Q: What surface does the binder cover on this target, an XRE family transcriptional regulator from Bacillota? The binder is a 126-residue nanobody, numbered sequentially rather than by an antibody scheme.

Target: MSSTNYDTAKIKLERARQGKSIVQLAEEANLSPKTVIRIEHNKVIPRPQTVGKIAAALGKDIEEFIILETD

Starting binder: AVQLQASGGGFVQPGGSLRLSCAASGFTVSNGTMGWFRQAPGKEREFVSAIRLSDGTTYYADSVKGRFTISRDNSKNTVYLQMNSLRAEDTATYYCARTRIVFVRNPDEEAEYAVWGQGTQVTVSS

Predicted starting complex, target first:
Amino acid sequence: MSSTNYDTAKIKLERARQGKSIVQLAEEANLSPKTVIRIEHNKVIPRPQTVGKIAAALGKDIEEFIILETD
Amino acid sequence: AVQLQASGGGFVQPGGSLRLSCAASGFTVSNGTMGWFRQAPGKEREFVSAIRLSDGTTYYADSVKGRFTISRDNSKNTVYLQMNSLRAEDTATYYCARTRIVFVRNPDEEAEYAVWGQGTQVTVSS
Repeated sequence: MSSTNYDTAKIKLERARQGKSIVQLAEEANLSPKTVIRIEHNKVIPRPQTVGKIAAALGKDIEEFIILETD
Repeated sequence: AVQLQASGGGFVQPGGSLRLSCAASGFTVSNGTMGWFRQAPGKEREFVSAIRLSDGTTYYADSVKGRFTISRDNSKNTVYLQMNSLRAEDTATYYCARTRIVFVRNPDEEAEYAVWGQGTQVTVSS
């Protein structure tokens, strides 16, 4: 099974650009703050639904965070 | 592997036309953004045109608007650049590329592109 590669650094930067704390983003995305922390620090491979919730909370499409395969 | 093959360059007189092709392999031209950049000797590589593959939205540098048309043919997995009314300043090596991210807001930013084809030379005779 192939996994989708997400640009978690871009997630962190977009949250920061919007002035949102990790706790605020987690609340808006209906996720635990620990989940957001682990995703932003690239400690887990998140499920697409989870990234979708984060993207929606940031007012963005999930596609803005999906990295295309190069190999 | 993901690869891009640019072709269609050549020598042309001012006012002439050429069509460049960028054939993709290892992925389908159905998402991401593909673009054309060009580099003349002694100059930095500059944006020419791009097409968002999901919806067909096109982008052009001001210097080529009205003269160049970007298009795609999904059945041939190929993006084209039709270049009309060519000028001496269009002389350059033309490169096609595909973005790293599925959706980019600034398709004119070279840093957004991760897969690059080899160049094809376009020479517009003086």

A: It mainly covers the target's C-terminal stretch, where hydrophobic I66, I67 and L68 lie between acidic E63, E64 and E69. The binder's CDR3 runs alongside, with R100, V102 and F103 making backbone hydrogen bonds to target L68, I66 and E63, respectively. All structures and binding outcomes here are computed, not measured.

Q: Does N31L/V102L leave binding intact?

A: Yes, and it improves predicted binding. In CDR1, N31 only grazes target L68, whereas L31 packs against it. In CDR3, L102 keeps valine's contacts with target E63, I66 and L68. Binder A1 also gains contact with target D71, and binder V2 a backbone hydrogen bond with target T70. More hydrophobic cover around L68 may help, though neither replacement can be credited alone. This candidate becomes the current lead.

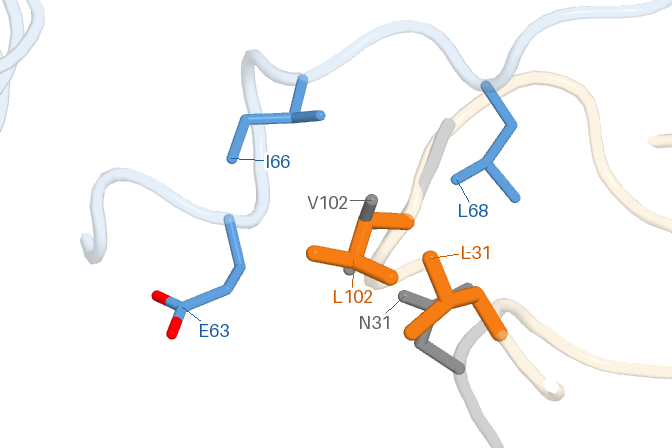
V102L and N31L beside target E63, I66 and L68, with old side chains gray, new ones orange and target residues blue. Here and below, any dashes link polar atoms that lie close in one sampled model; the text follows the consensus of the predictions, so the two can differ.

Q: Is R98T/I101L/F103I likely to harm binding?

A: Yes, it is predicted to be very harmful. In the current lead, R98 rests on target L68 and hydrogen-bonds to the E69 backbone, I101 meets target E64 and I67, and F103 meets target E63 and E64. The candidate cannot be placed reliably on the target, and the blame cannot be divided among these CDR3 replacements.

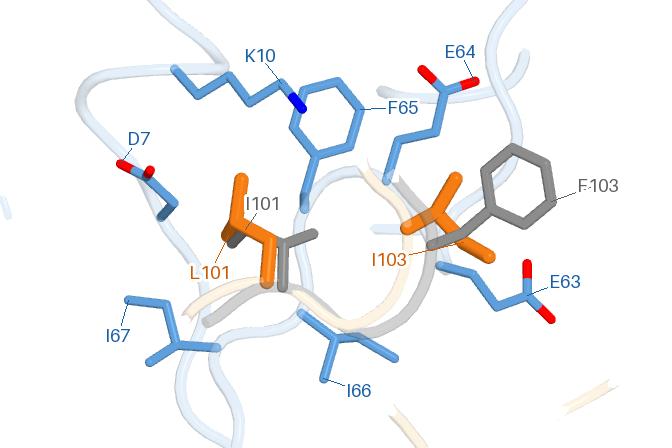
I101L and F103I with target D7, K10 and E63 through I67.

Q: How does R100K/V115N alter the interaction?

A: The modelled interaction is greatly diminished. R100 forms a salt bridge with target D7 and lies against I67, while V115, late in CDR3, touches target T70. Lysine keeps the charge but lacks arginine's reach, and asparagine makes a nonpolar contact polar. Either could matter, but there is no dependable structure to consult.

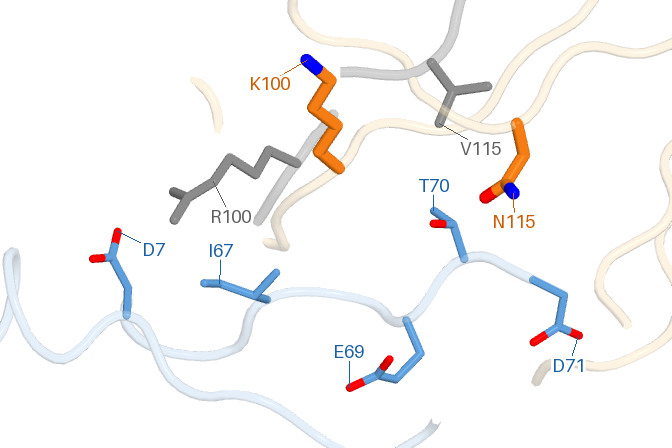
R100K and V115N with target D7, I67, E69, T70 and D71.

Q: With G32Y/R98I/V115N, is binding increased, decreased or unchanged?

A: Sharply decreased, the prediction says. G32 in CDR1 sits at the edge of target L68, where tyrosine may not fit, and isoleucine cannot supply the side-chain hydrogen bond of binder R98. Both ideas, like any role for V115N, are conjecture because the bound arrangement is uncertain.

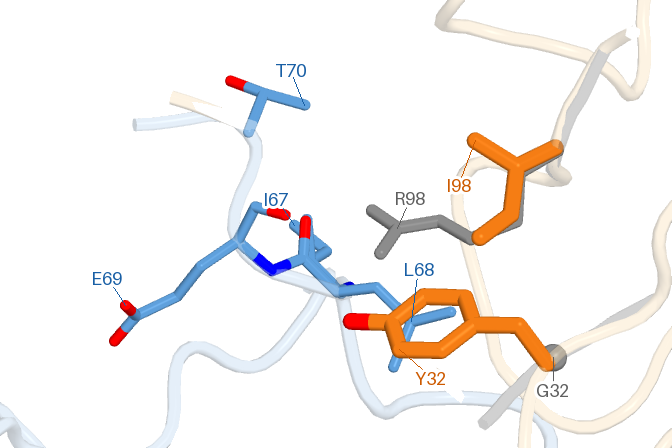
R98I and G32Y laid onto the current lead's pose, with target I67 through T70.

Q: Does R100F/I101M/L102V affect how the nanobody binds?

A: It seems to: predicted binding weakens greatly, and no trustworthy complex emerges. Phenylalanine cannot reproduce the salt bridge from R100 to target D7. The other replacements alter side chains that meet target I67 and L68, so both charge and packing may contribute.

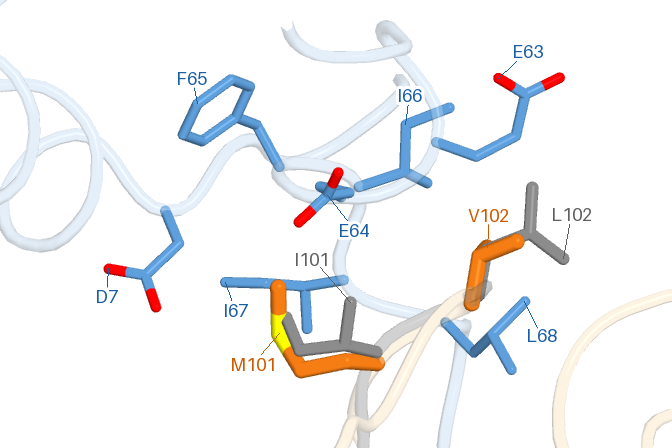
I101M and L102V with target D7 and E63 through L68.

Q: Does binding survive L31N/R100Y/R105K?

A: No, it is expected to be badly impaired. The candidate gives up the leucine against target L68 and the arginines paired with target D7 and E64. Lysine keeps a positive charge at CDR3 position 105, but whether it still reaches E64 is unresolved, as is the whole binding geometry.

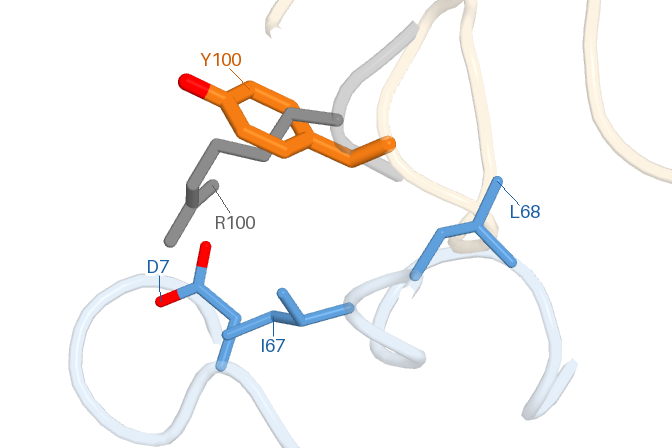
R100Y laid onto the current lead's pose, with target D7, I67 and L68.

Q: Is L102W alone likely to be harmful?

A: Yes, severely so in the prediction. L102 sits among target E63, I66 and L68 while its backbone bonds to I66. The tryptophan candidate has no clear placement. Since valine and leucine both fit, the large ring plausibly prevents the two backbones from coming together.

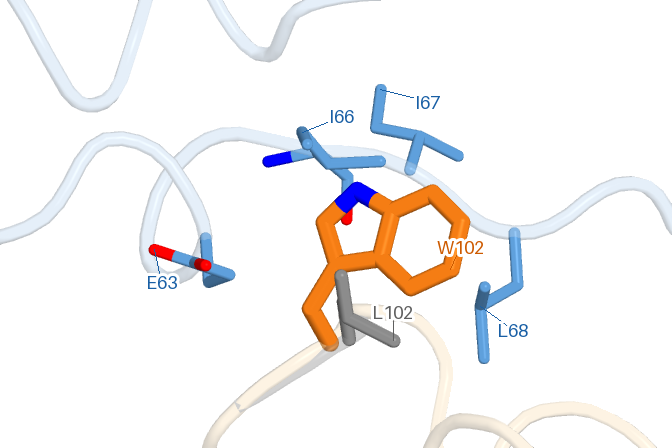
L102W laid onto the current lead's pose, with target E63, I66, I67 and L68.

Q: What does R98Y/T99F do to the interaction?

A: The computed interaction is much diminished, leaving the new contacts unknown. Tyrosine removes the charge of R98 near target E69, while phenylalanine adds bulk where CDR3 residue T99 only brushes target L68. Either ring might disturb the base of the loop.

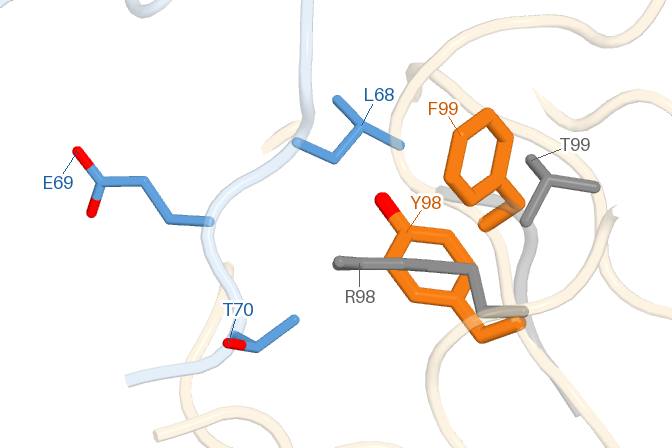
R98Y and T99F laid onto the current lead's pose, with target L68, E69 and T70.

Q: How would you classify binding after G32D/F103I/R105T?

A: As greatly decreased in the model, with no reliable bound structure. Adding aspartate and removing the arginine paired with target E64 both make the binder more negative, which probably suits this acidic surface poorly. F103I also reshapes the side chain facing target E63 and E64.

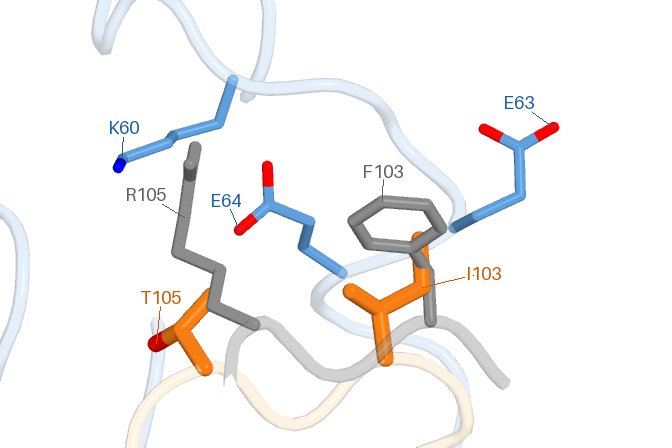
F103I and R105T with target K60, E63 and E64.

Q: Tell me whether G32L by itself affects binding.

A: It appears to: predicted binding is far weaker. The faint contact between G32 and target L68 does not explain this, and the leucine's contacts are uncertain. The position may need glycine's small size or backbone flexibility, which would also fit the tyrosine and aspartate candidates.

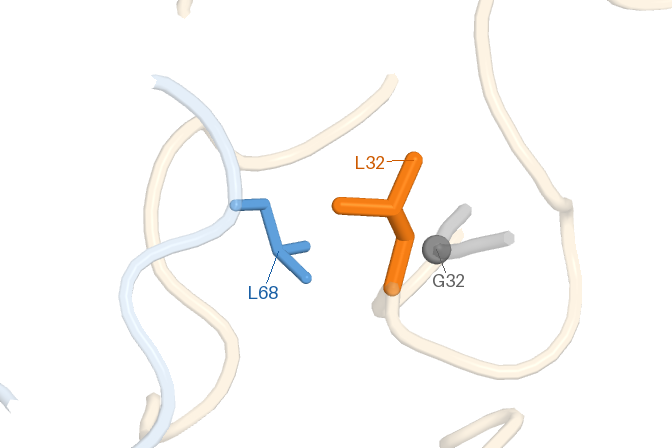
G32L with target L68.

Q: Does R98D/R100G leave binding intact?

A: No, it strongly impairs modelled binding, and no convincing complex remains. Aspartate brings negative charge near target E69, while glycine removes the side chain that meets target D7 and I67. Repulsion and lost contacts are both plausible causes.

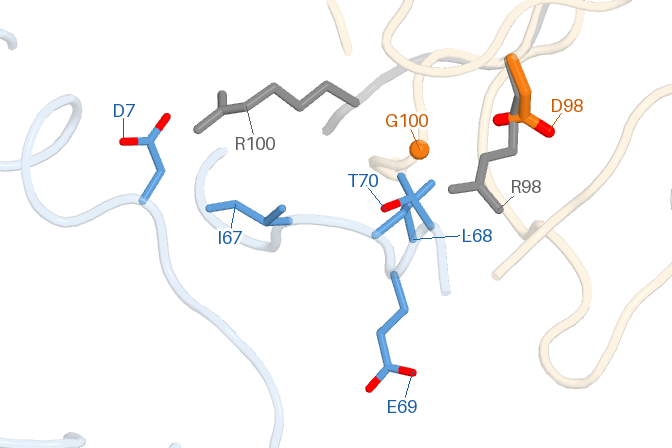
R100G and R98D laid onto the current lead's pose, with target D7 and I67 through T70.

Q: Is R98M likely to hurt?

A: Yes, a large loss of binding is predicted. Methionine is long and could in principle lie against target L68, but it lacks arginine's charge and cannot donate a hydrogen bond to the target E69 backbone. Although its placement is unclear, this suggests that arginine's polar tip matters.

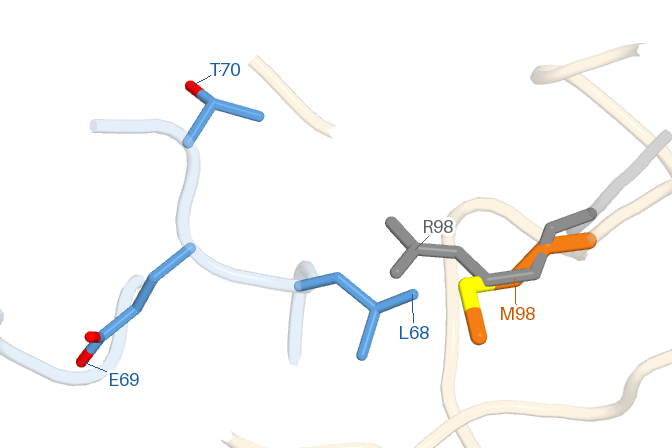
R98M with target L68, E69 and T70.

Q: State how T99S/L102Y alters the interaction.

A: It is heavily diminished in the prediction, with no well-defined binding mode. Serine trims a residue that hardly reaches target L68, while tyrosine puts a ring where leucine fits among target E63, I66 and L68. The resemblance to L102W suggests crowding, though T99S may contribute.

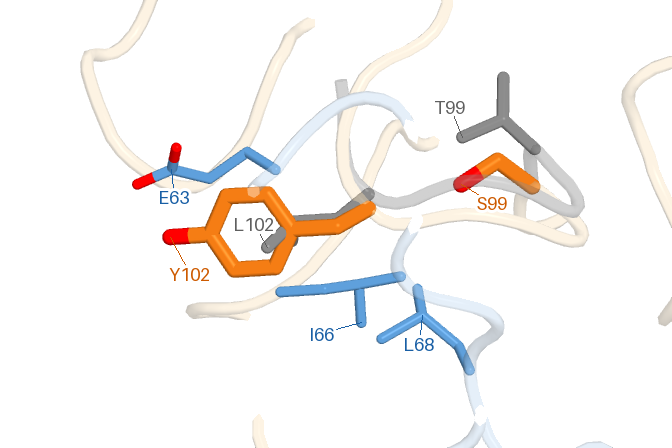
L102Y and T99S with target E63, I66 and L68.

Q: Is binding increased, decreased or unchanged by T99G/I101Y/F103Y?

A: Increased, according to the model. Y101 keeps isoleucine's contacts with target E64 and I67, extends to D7 and K10, and hydrogen-bonds to D7. Y103 retains phenylalanine's contacts, and G99 only skims target L68 and E69. Binder R98 gains a salt bridge with target E69, which V2 now touches too. However, L31 no longer packs against target L68, and the earlier gains at binder A1 and V2 disappear.

Tyrosine's reach and hydroxyl at 101 offer a plausible explanation, but the replacements are not separated here. All three join N31L/V102L in the current lead.

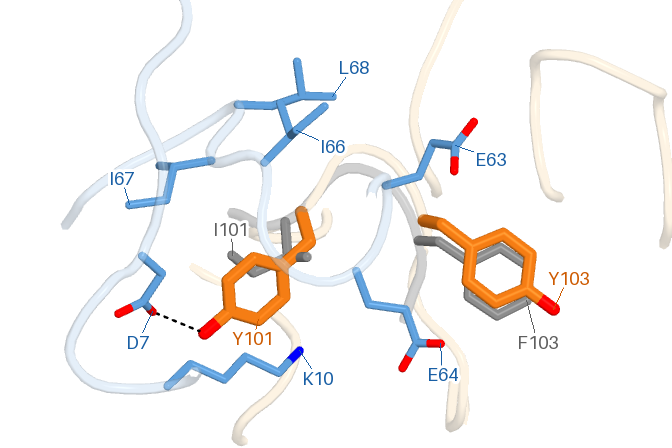
I101Y and F103Y with target D7, K10, E63, E64 and I66 through L68.

Q: Does Y103L make a difference to binding?

A: It seems to: predicted binding improves. Leucine keeps the backbone hydrogen bond to target E63 and the packing against E63 and E64, and adds contact with D61. Binder R105 also no longer sits near the similarly charged target K60. A closer fit and less repulsion may both help. The current lead now carries L103.

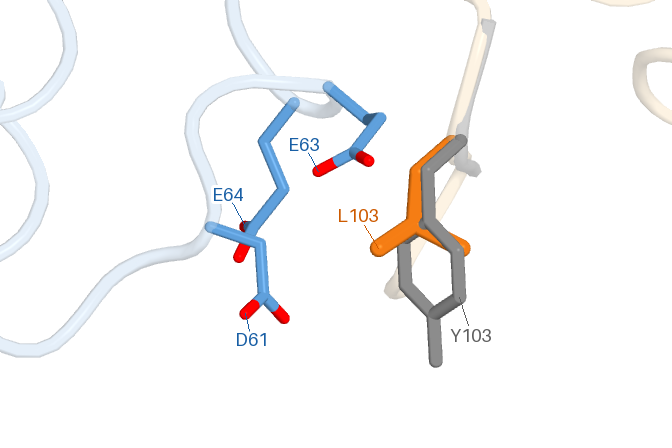
Y103L with target D61, E63 and E64.

Q: Is binding preserved with R100W?

A: No, computed binding is far worse. In the current lead, R100 forms its salt bridge with target D71 and makes backbone hydrogen bonds to L68 and E69. Tryptophan keeps only the bond to L68. Binder R98 also loses its salt bridge with target E69 and returns to its earlier contacts. The lost charge pairing probably explains much of the drop.

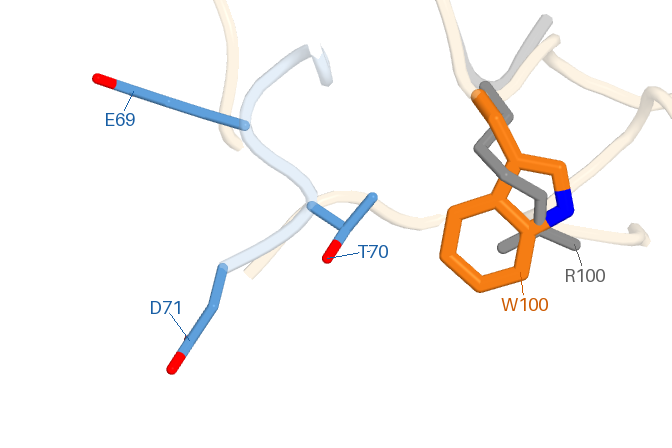
R100W with target E69, T70 and D71.

Q: Is Y101M likely to be harmful to binding?

A: Yes, it is predicted to do substantial harm. Methionine lies against target F65, I66 and I67, giving up tyrosine's hydrogen bond to D7 and its contacts with D7, K10 and E64. Binder A114 also loses contact with target T70. This supports the inference that Y101 helps by linking the target's N-terminal and C-terminal regions.

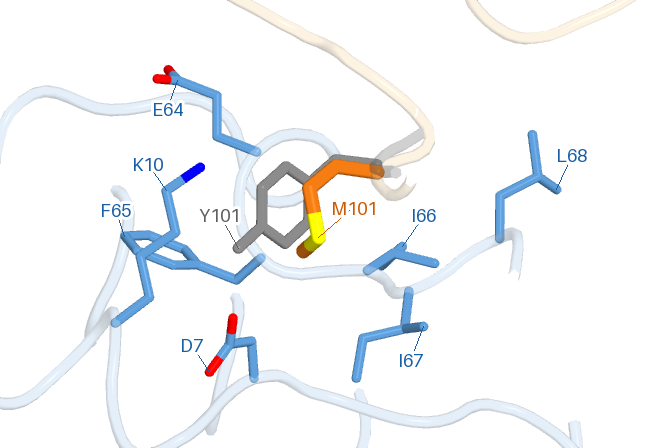
Y101M with target D7, K10 and E64 through L68.

Q: Which candidate is best overall?

A: The one carrying N31L/T99G/I101Y/V102L/F103L relative to the start. It is predicted to bind far better than the starting binder, and its interface is modelled with confidence.

Final binder: AVQLQASGGGFVQPGGSLRLSCAASGFTVSLGTMGWFRQAPGKEREFVSAIRLSDGTTYYADSVKGRFTISRDNSKNTVYLQMNSLRAEDTATYYCARGRYLLVRNPDEEAEYAVWGQGTQVTVSS

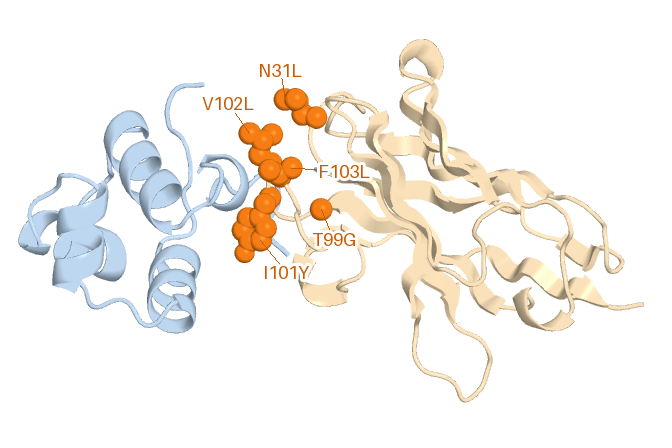
The whole final complex, with the target pale blue, the binder pale orange and side chains that differ from the start as orange spheres.

Q: What does this target want from a binder?

A: The predictions favor a CDR3 that bonds to the target's backbone through binder positions 100, 102 and 103, with arginines to meet the surrounding acids: R98 for target E69, R100 for target D71, and R105 for target D61 and E64. They favor tyrosine at 101, reaching target D7 and K10, a medium aliphatic side chain such as leucine at 102, and leucine over tyrosine at 103. Binder V2, A114 and V115 add nonpolar packing around target E69 and T70.

They argue against replacing binder R98 or R100, putting large rings at 102 or methionine at 101, and enlarging G32. Added negative charge also looks unfavorable, although it appears only alongside other replacements.